Biochemist: The target is coenzyme PQQ synthesis protein D (PqqD) from Micromonosporaceae: MSEQQTTHRVDRARVVWRQTGQEIVVLDTVGAVYYGLDRSGALLWELLVTGTPESELVARLVRDAPVDPAQARKDVHTFLTELRRHGLLEPV

The starting binder is a nanobody, numbered sequentially along its chain: QVQLVESGGGLVRTGGSLRLSCAASGSISSFYIMKWYRQAPGLQREWIATIVDEEFIQYASSVEGRFTGSRENEETVYLYLNNLEPEDTAVYYCEVADTSSRTSYWGQGTQVTVSS

Backbone model:
Amino acid sequence: MSEQQTTHRVDRARVVWRQTGQEIVVLDTVGAVYYGLDRSGALLWELLVTGTPESELVARLVRDAPVDPAQARKDVHTFLTELRRHGLLEPV
Amino acid sequence: QVQLVESGGGLVRTGGSLRLSCAASGSISSFYIMKWYRQAPGLQREWIATIVDEEFIQYASSVEGRFTGSRENEETVYLYLNNLEPEDTAVYYCEVADTSSRTSYWGQGTQVTVSS
Repeated sequence: MSEQQTTHRVDRARVVWRQTGQEIVVLDTVGAVYYGLDRSGALLWELLVTGTPESELVARLVRDAPVDPAQARKDVHTFLTELRRHGLLEPV
Repeated sequence: QVQLVESGGGLVRTGGSLRLSCAASGSISSFYIMKWYRQAPGLQREWIATIVDEEFIQYASSVEGRFTGSRENEETVYLYLNNLEPEDTAVYYCEVADTSSRTSYWGQGTQVTVSS
């Protein structure tokens, strides 16, 4: 089957979170581990709660963090890779 | 060893409300995170809520805004079901995972039936 662009979404059955200022504290309820998201991570998390393609995450950083597009693509890729490594996103 | 008992289910009309409770017995250190699931006839079990405390609660999108969870204490959580619809008819279960032993404990469930 052909490759398709993925919708990335937080695994709401696994994690709980709360906003604290411009940051977010996430609890992985399976691993019993807390993660802190700074302002940029919190912006991306908001999109991930409802589900989003990677291109929308990049656009959000360029707009609101702001960073140049090349750096934004790298930062988003790193962020998604770490979230998946920790099991915090719905499997694709 | 942990035992979980759900209660508060029943028959209500569309638009009605119920309060479910989940009470655990056993070692208090095993009851850090409690979750609610439901299973409608012929369907897979669906996660609906996770309750840690007042600041850490999450709901499935299908029930958000209508269901509210709260923790009474280390052993007891409630799930308030408001504005019930026939699609909410299911057996409701609570679960706790003991992270030290990696064992999940489940109650026997409480039936919720919503008539039109």

Structural biologist: All the structures and binding outcomes we discuss are computed predictions, not measurements.

Biochemist: The first variant combines Tyr32→Leu in the binder's CDR1 with Gln58→Ala and Tyr59→Glu in CDR2. Tyr32 has no consistent contact. Gln58 and the Tyr59 backbone hydrogen-bond to target Arg12, and Gln58 also lies against target Val16 and Trp17. Could you check whether this gives the target a stronger partner than the starting binder?

Structural biologist: No, a weaker one is predicted, so the starting binder remains the parent. No reliable bound arrangement emerges. Losing the glutamine's contacts may contribute, but the three substitutions cannot be separated.

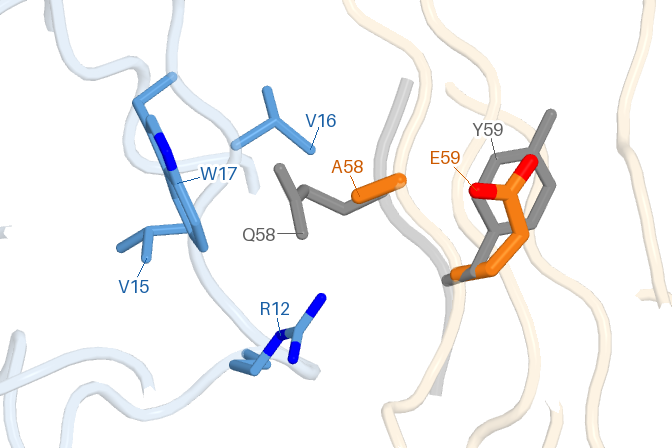
Gln58→Ala and Tyr59→Glu near target Arg12, Val16 and Trp17, with old side chains gray, new ones orange and target residues blue. Dashes in these pictures mark polar contacts in a single prediction; the text goes by what most predictions agree on, which may be fewer bonds.

Biochemist: Next come Ile57→Leu, Gln58→Asn and, in CDR3, Ala97→Lys. Ile57 grazes target Val16, Gln58 has the contacts just described, and Ala97 has no regular partner. Is this variant worse at binding than the parent?

Structural biologist: No, it is predicted to be better, and becomes the parent. Leu57 still grazes Val16. Asn58 keeps the Arg12 bond and Trp17 contact, adding hydrogen bonds to the target backbone at Arg12 and Val15. Lys97 bonds to the backbone of target Val30. These bonds might help, but no single substitution can take the credit.

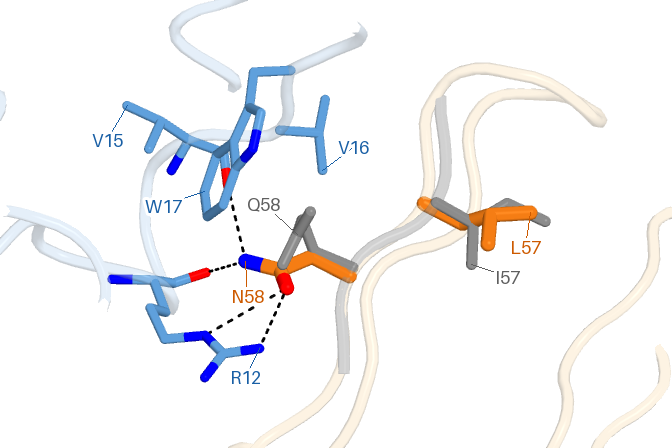
Gln58→Asn and Ile57→Leu beside target Arg12, Val15, Val16 and Trp17.

Biochemist: Asn58→Lys replaces the amide bonded to target Arg12 and Val15. Is the nanobody a worse binder afterward?

Structural biologist: Yes, it is predicted to bind far worse, and cannot be placed with confidence. Lysine is probably too long for those backbone bonds, and its positive charge may repel Arg12.

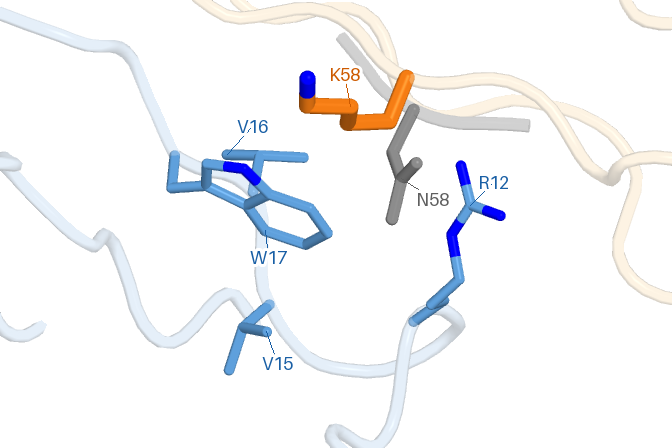
Asn58→Lys with target Arg12, Val15 and Trp17.

Biochemist: Take Ile28→Thr, Asn58→Gln and Lys97→Phe together. Ile28, in CDR1, has no lasting contact, while the other two bond to the target backbone. True or false: this variant no longer binds as well as the parent.

Structural biologist: False; it is expected to bind about as well, and the parent stays. Gln58 bonds to target Arg12 and rests against Val16 and Trp17, while Phe97 only brushes target Thr29 and Val30. The backbone bonds therefore look dispensable in this combination.

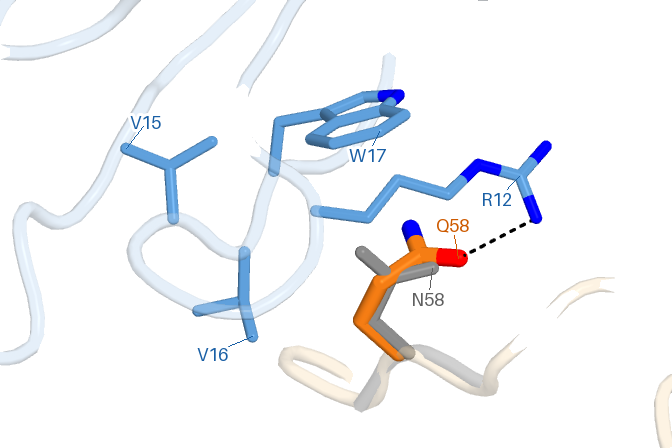
Asn58→Gln among target Arg12, Val15, Val16 and Trp17.

Biochemist: Binder Thr50, in CDR2, sits against target Val16. Does Thr50→Phe do anything to binding at all?

Structural biologist: Yes, it greatly weakens predicted binding, leaving no dependable model of the complex. The likely explanation is that a space suited to threonine cannot hold an aromatic ring.

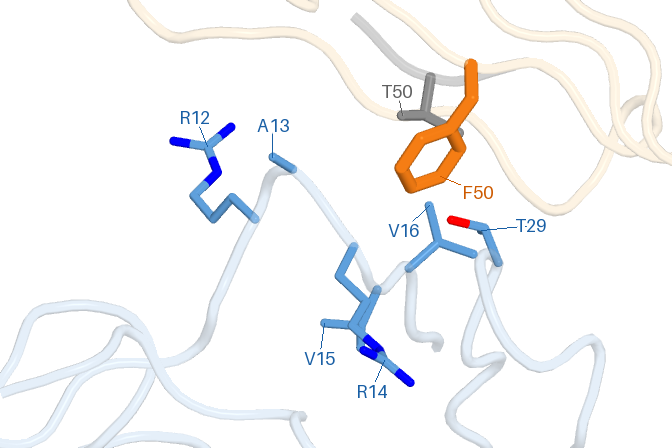
Thr50→Phe with target Arg12 through Val16 and Thr29.

Biochemist: Binder Lys97 hydrogen-bonds to the backbone of target Val30. Does Lys97→Ile bring about stronger binding?

Structural biologist: No; computed binding roughly matches the parent's, and lysine stays. Isoleucine cannot make that bond and only skims target Thr29, suggesting that the bond contributes little.

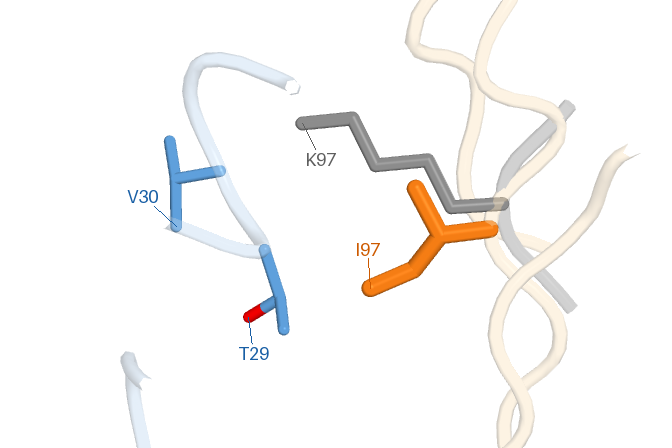
Lys97→Ile near target Thr29 and Val30.

Biochemist: Back at binder Asn58, which contacts target Arg12, Val15 and Trp17, could you check whether Asn58→Trp makes a stronger partner?

Structural biologist: No, a much weaker one is predicted, with no trustworthy placement on the target. The bulky indole probably cannot fit where the small amide makes its hydrogen bonds.

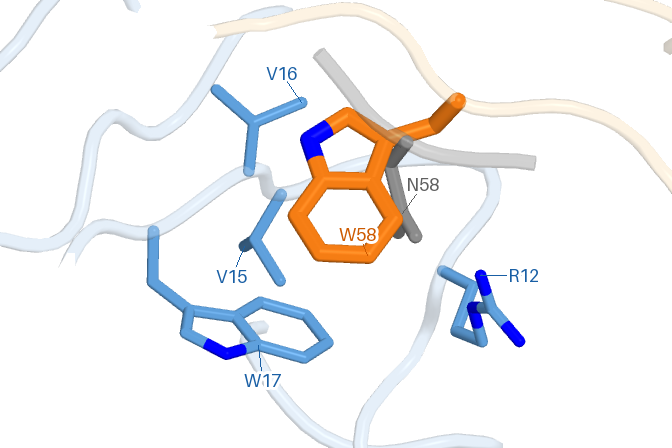
Asn58→Trp beside target Arg12, Val15 and Trp17.

Biochemist: Val52, in CDR2, leans on target Leu27. Is the Val52→Tyr variant worse at binding than the parent?

Structural biologist: Yes, it is modelled as worse. Tyr52 still meets Leu27, and binder Lys97 gains packing against target Val30, so the contacts don't explain the loss. Perhaps the site prefers a compact side chain.

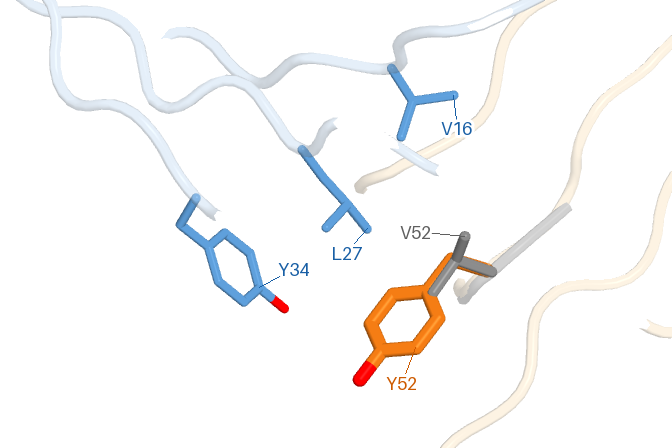
Val52→Tyr with target Val16, Leu27 and Tyr34.

Biochemist: Now Ile33→Pro, Tyr59→Glu and Arg102→Gly. Ile33, in CDR1, rests on target Thr29; Tyr59 bonds through its backbone to target Arg12; Arg102, in CDR3, just reaches target Gly31. Is the nanobody a worse binder after these?

Structural biologist: Yes, it is predicted to bind worse. Pro33 and Glu59 preserve their positions' contacts, but Gly102 has no stable partner, and binder Lys97 loses its bond to target Val30. Proline and glycine could alter loop shape or flexibility, though the cause isn't isolated.

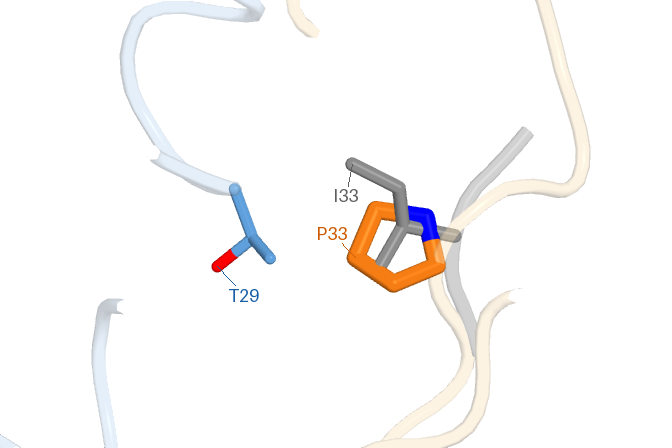
Ile33→Pro next to target Thr29.

Biochemist: Phe56, in CDR2, nestles among target Val16, Trp17, Arg18, Val25, Leu27 and Tyr34. True or false: with Phe56→Met, the nanobody no longer binds as well as the parent.

Structural biologist: False; predicted binding improves, making this the new parent. Met56 retains all those contacts except Val25. Its flexible, nonpolar chain may follow the surface of these strands more comfortably than a rigid ring.

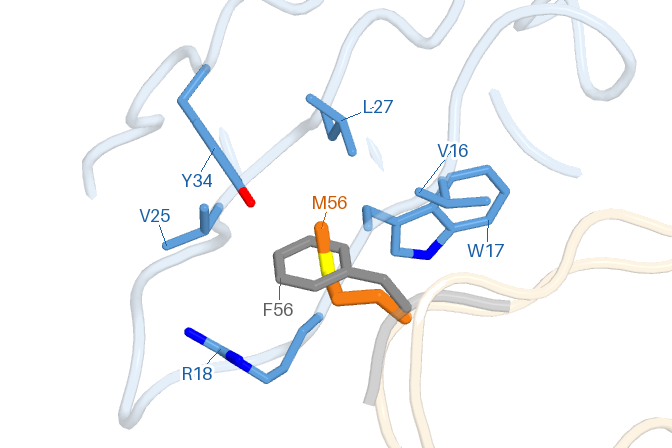
Phe56→Met among target Val16, Trp17, Arg18, Val25, Leu27 and Tyr34.

Biochemist: Binder Asn58 still bonds to the target backbone at Arg12 and Val15. Does Asn58→Gln alone do anything to binding?

Structural biologist: Not really, it's neutral in the prediction, so asparagine stays. Glutamine gives up the backbone bonds but keeps a bond to Arg12 and lies against target Val16 and Trp17. Either amide seems to serve, with extra packing perhaps offsetting the lost bonds.

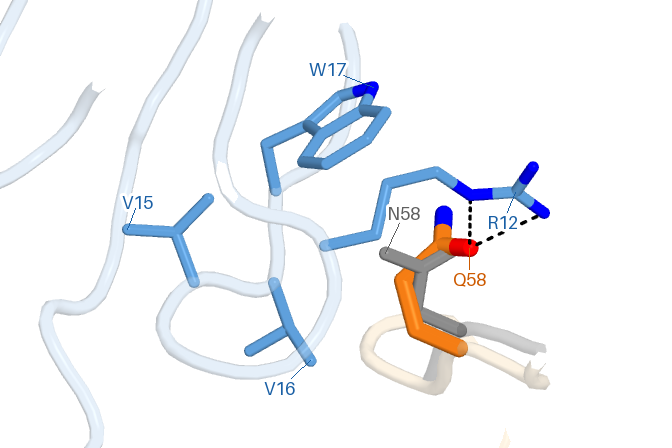
Asn58→Gln with target Arg12, Val15, Val16 and Trp17.

Biochemist: Binder Ile33, Thr50 and Tyr59 contact target Thr29, Val16 and Arg12, respectively. Do Ile33→Met, Thr50→Gln and Tyr59→Arg together bring about stronger binding?

Structural biologist: No, computed binding weakens sharply, and no convincing complex emerges. Glutamine may crowd position 50, or the new arginine may repel Arg12, but this variant cannot distinguish those possibilities from an effect of methionine.

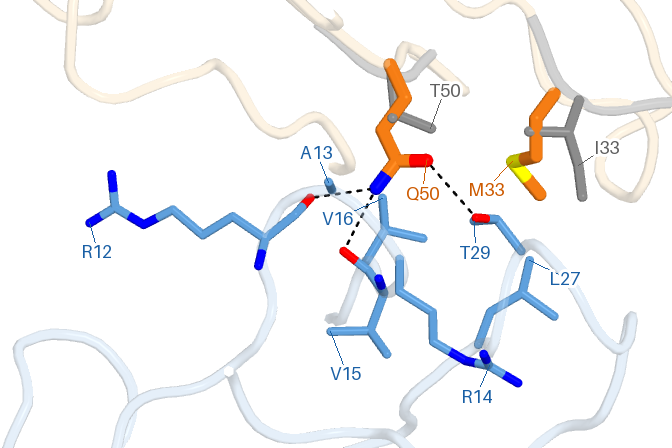
Thr50→Gln and Ile33→Met near target Arg12, Val16, Leu27 and Thr29.

Biochemist: Consider Ile33→Phe, Thr50→Leu and Arg102→Tyr. The first two positions touch target Thr29 and Val16, and in this parent Arg102 bonds to the backbone of target Gly31. Could you check whether the target gains a stronger partner?

Structural biologist: No, a far weaker one is expected. Phe33 keeps Thr29, Leu50 touches target Arg14, Val16 and Thr29, and Tyr102 only grazes target Val30 and Gly31. Elsewhere, binder Lys35 loses its bond to Thr29, binder Asn58 loses a bond to target Arg12, and binder Met56 leaves target Arg18. Added bulk may be shifting the interface, though no one substitution can be blamed.

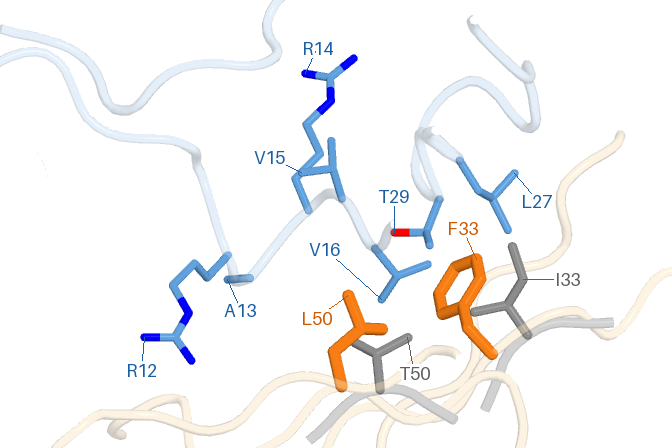
Thr50→Leu and Ile33→Phe with target Arg14, Val16, Leu27 and Thr29.

Biochemist: Binder Leu57 makes only glancing contact with target Val16. Is the Leu57→Ala variant worse at binding?

Structural biologist: Yes, it is predicted to be worse. Alanine still brushes Val16, but neighboring Met56 loses contact with target Arg18. Leucine may therefore help indirectly, by holding CDR2 in shape.

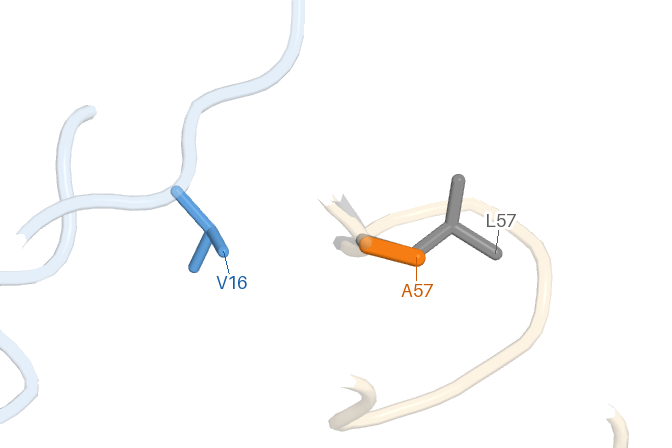
Leu57→Ala beside target Val16.

Biochemist: In this parent, Val52 lightly touches target Val16 and Leu27. Is the nanobody a worse binder after Val52→Leu?

Structural biologist: Yes, modelled binding is worse. Leucine makes fuller contact with Leu27, which doesn't account for the decline. As with tyrosine, a larger side chain may fit less well than compact, beta-branched valine.

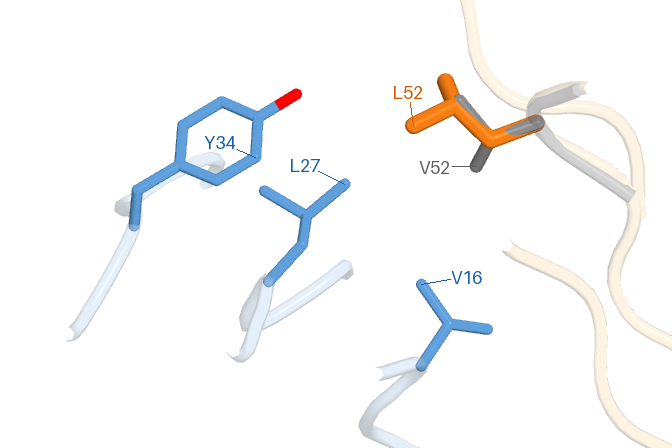
Val52→Leu near target Val16, Leu27 and Tyr34.

Biochemist: Phe31, in CDR1, skims target Leu27 and Tyr34. True or false: with Phe31→Trp, binding falls short of the parent's.

Structural biologist: False; it is predicted to be about equal, and phenylalanine stays. The larger ring settles against both residues, while binder Asn58 loses a hydrogen bond to target Arg12. The gain and loss may cancel.

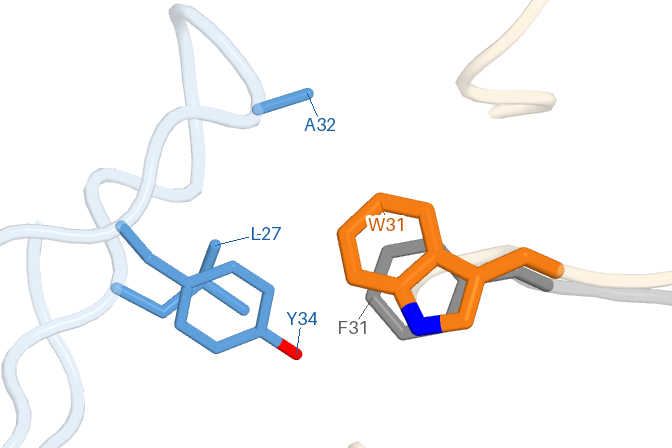
Phe31→Trp with target Leu27, Ala32 and Tyr34.

Biochemist: Binder Arg102 bonds to the backbone of Gly31, in a target loop. Does Arg102→Leu affect binding at all?

Structural biologist: Yes, it strengthens predicted binding, and this variant becomes the parent. Leucine trades the hydrogen bond for packing against Gly31. Glycine leaves its backbone accessible, and covering it with leucine may cost less than stripping water from a charged arginine.

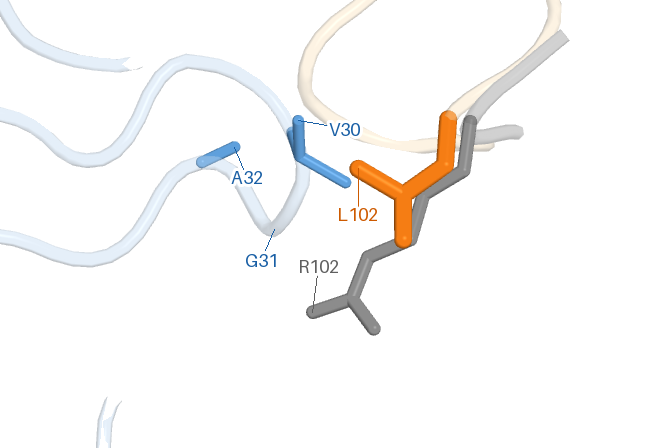
Arg102→Leu beside target Val30, Gly31 and Ala32.

Biochemist: Binder Thr50 still rests against target Val16. Does Thr50→Asn bring about stronger binding than the parent's?

Structural biologist: No; computed binding is about level, so threonine stays. Asn50 keeps Val16 and bonds to the target backbone at Arg12 and Ala13, and binder Val52 gains packing against target Leu27. However, binder Asn58 loses an Arg12 bond and its contact with target Trp17. A small polar residue seems to fit, exchanging some contacts for others.

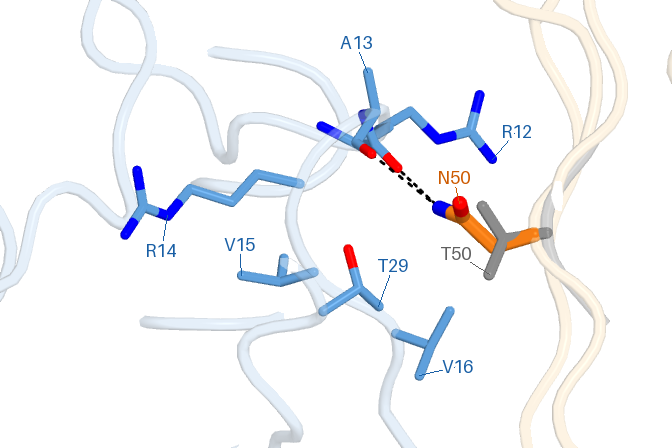
Thr50→Asn with target Arg12, Ala13 and Val16.

Biochemist: Which design is best overall?

Structural biologist: The one carrying Phe56→Met, Ile57→Leu, Gln58→Asn, Ala97→Lys and Arg102→Leu. It is predicted to bind far better than the starting nanobody, with moderate confidence in its interface. Its sequence is: QVQLVESGGGLVRTGGSLRLSCAASGSISSFYIMKWYRQAPGLQREWIATIVDEEMLNYASSVEGRFTGSRENEETVYLYLNNLEPEDTAVYYCEVKDTSSLTSYWGQGTQVTVSS

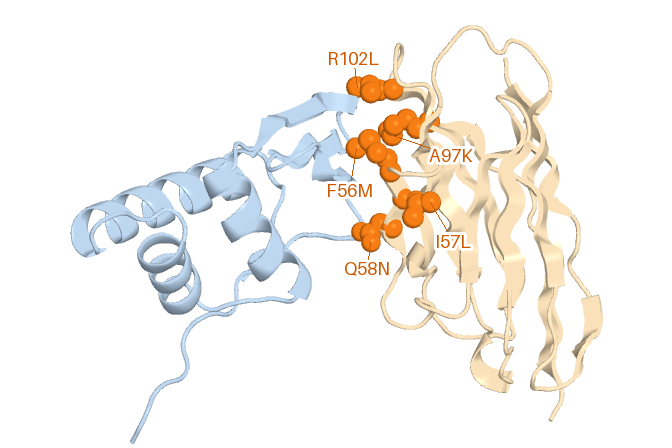
The final complex, with the target pale blue, the binder pale orange and side chains that differ from the start as orange spheres.

Biochemist: So what does this target want from a binder?

Structural biologist: The predictions favor an interface built around CDR2. Position 56 covers the target's strands, with methionine preferred to phenylalanine. Position 58 suits an amide, asparagine or glutamine, beside target Arg12. Position 50 suits small, polar threonine or asparagine, 52 favors valine, and 57 does better with leucine than alanine. In CDR3, leucine is preferred to arginine at 102, against target Gly31, while 97 tolerates lysine or isoleucine.

Other modelled contacts are never varied here. Binder Glu55 and Glu64 form salt bridges with target Arg18 and Arg12, respectively; binder Lys35 bonds to target Ala13 and Thr29; and binder Trp47 covers target Arg12 and Ala13.

The predictions argue against bulk at 50, leucine or tyrosine at 52, and lysine or tryptophan at 58. They appear to reward side chains that fit the available space more than ones that simply add contacts.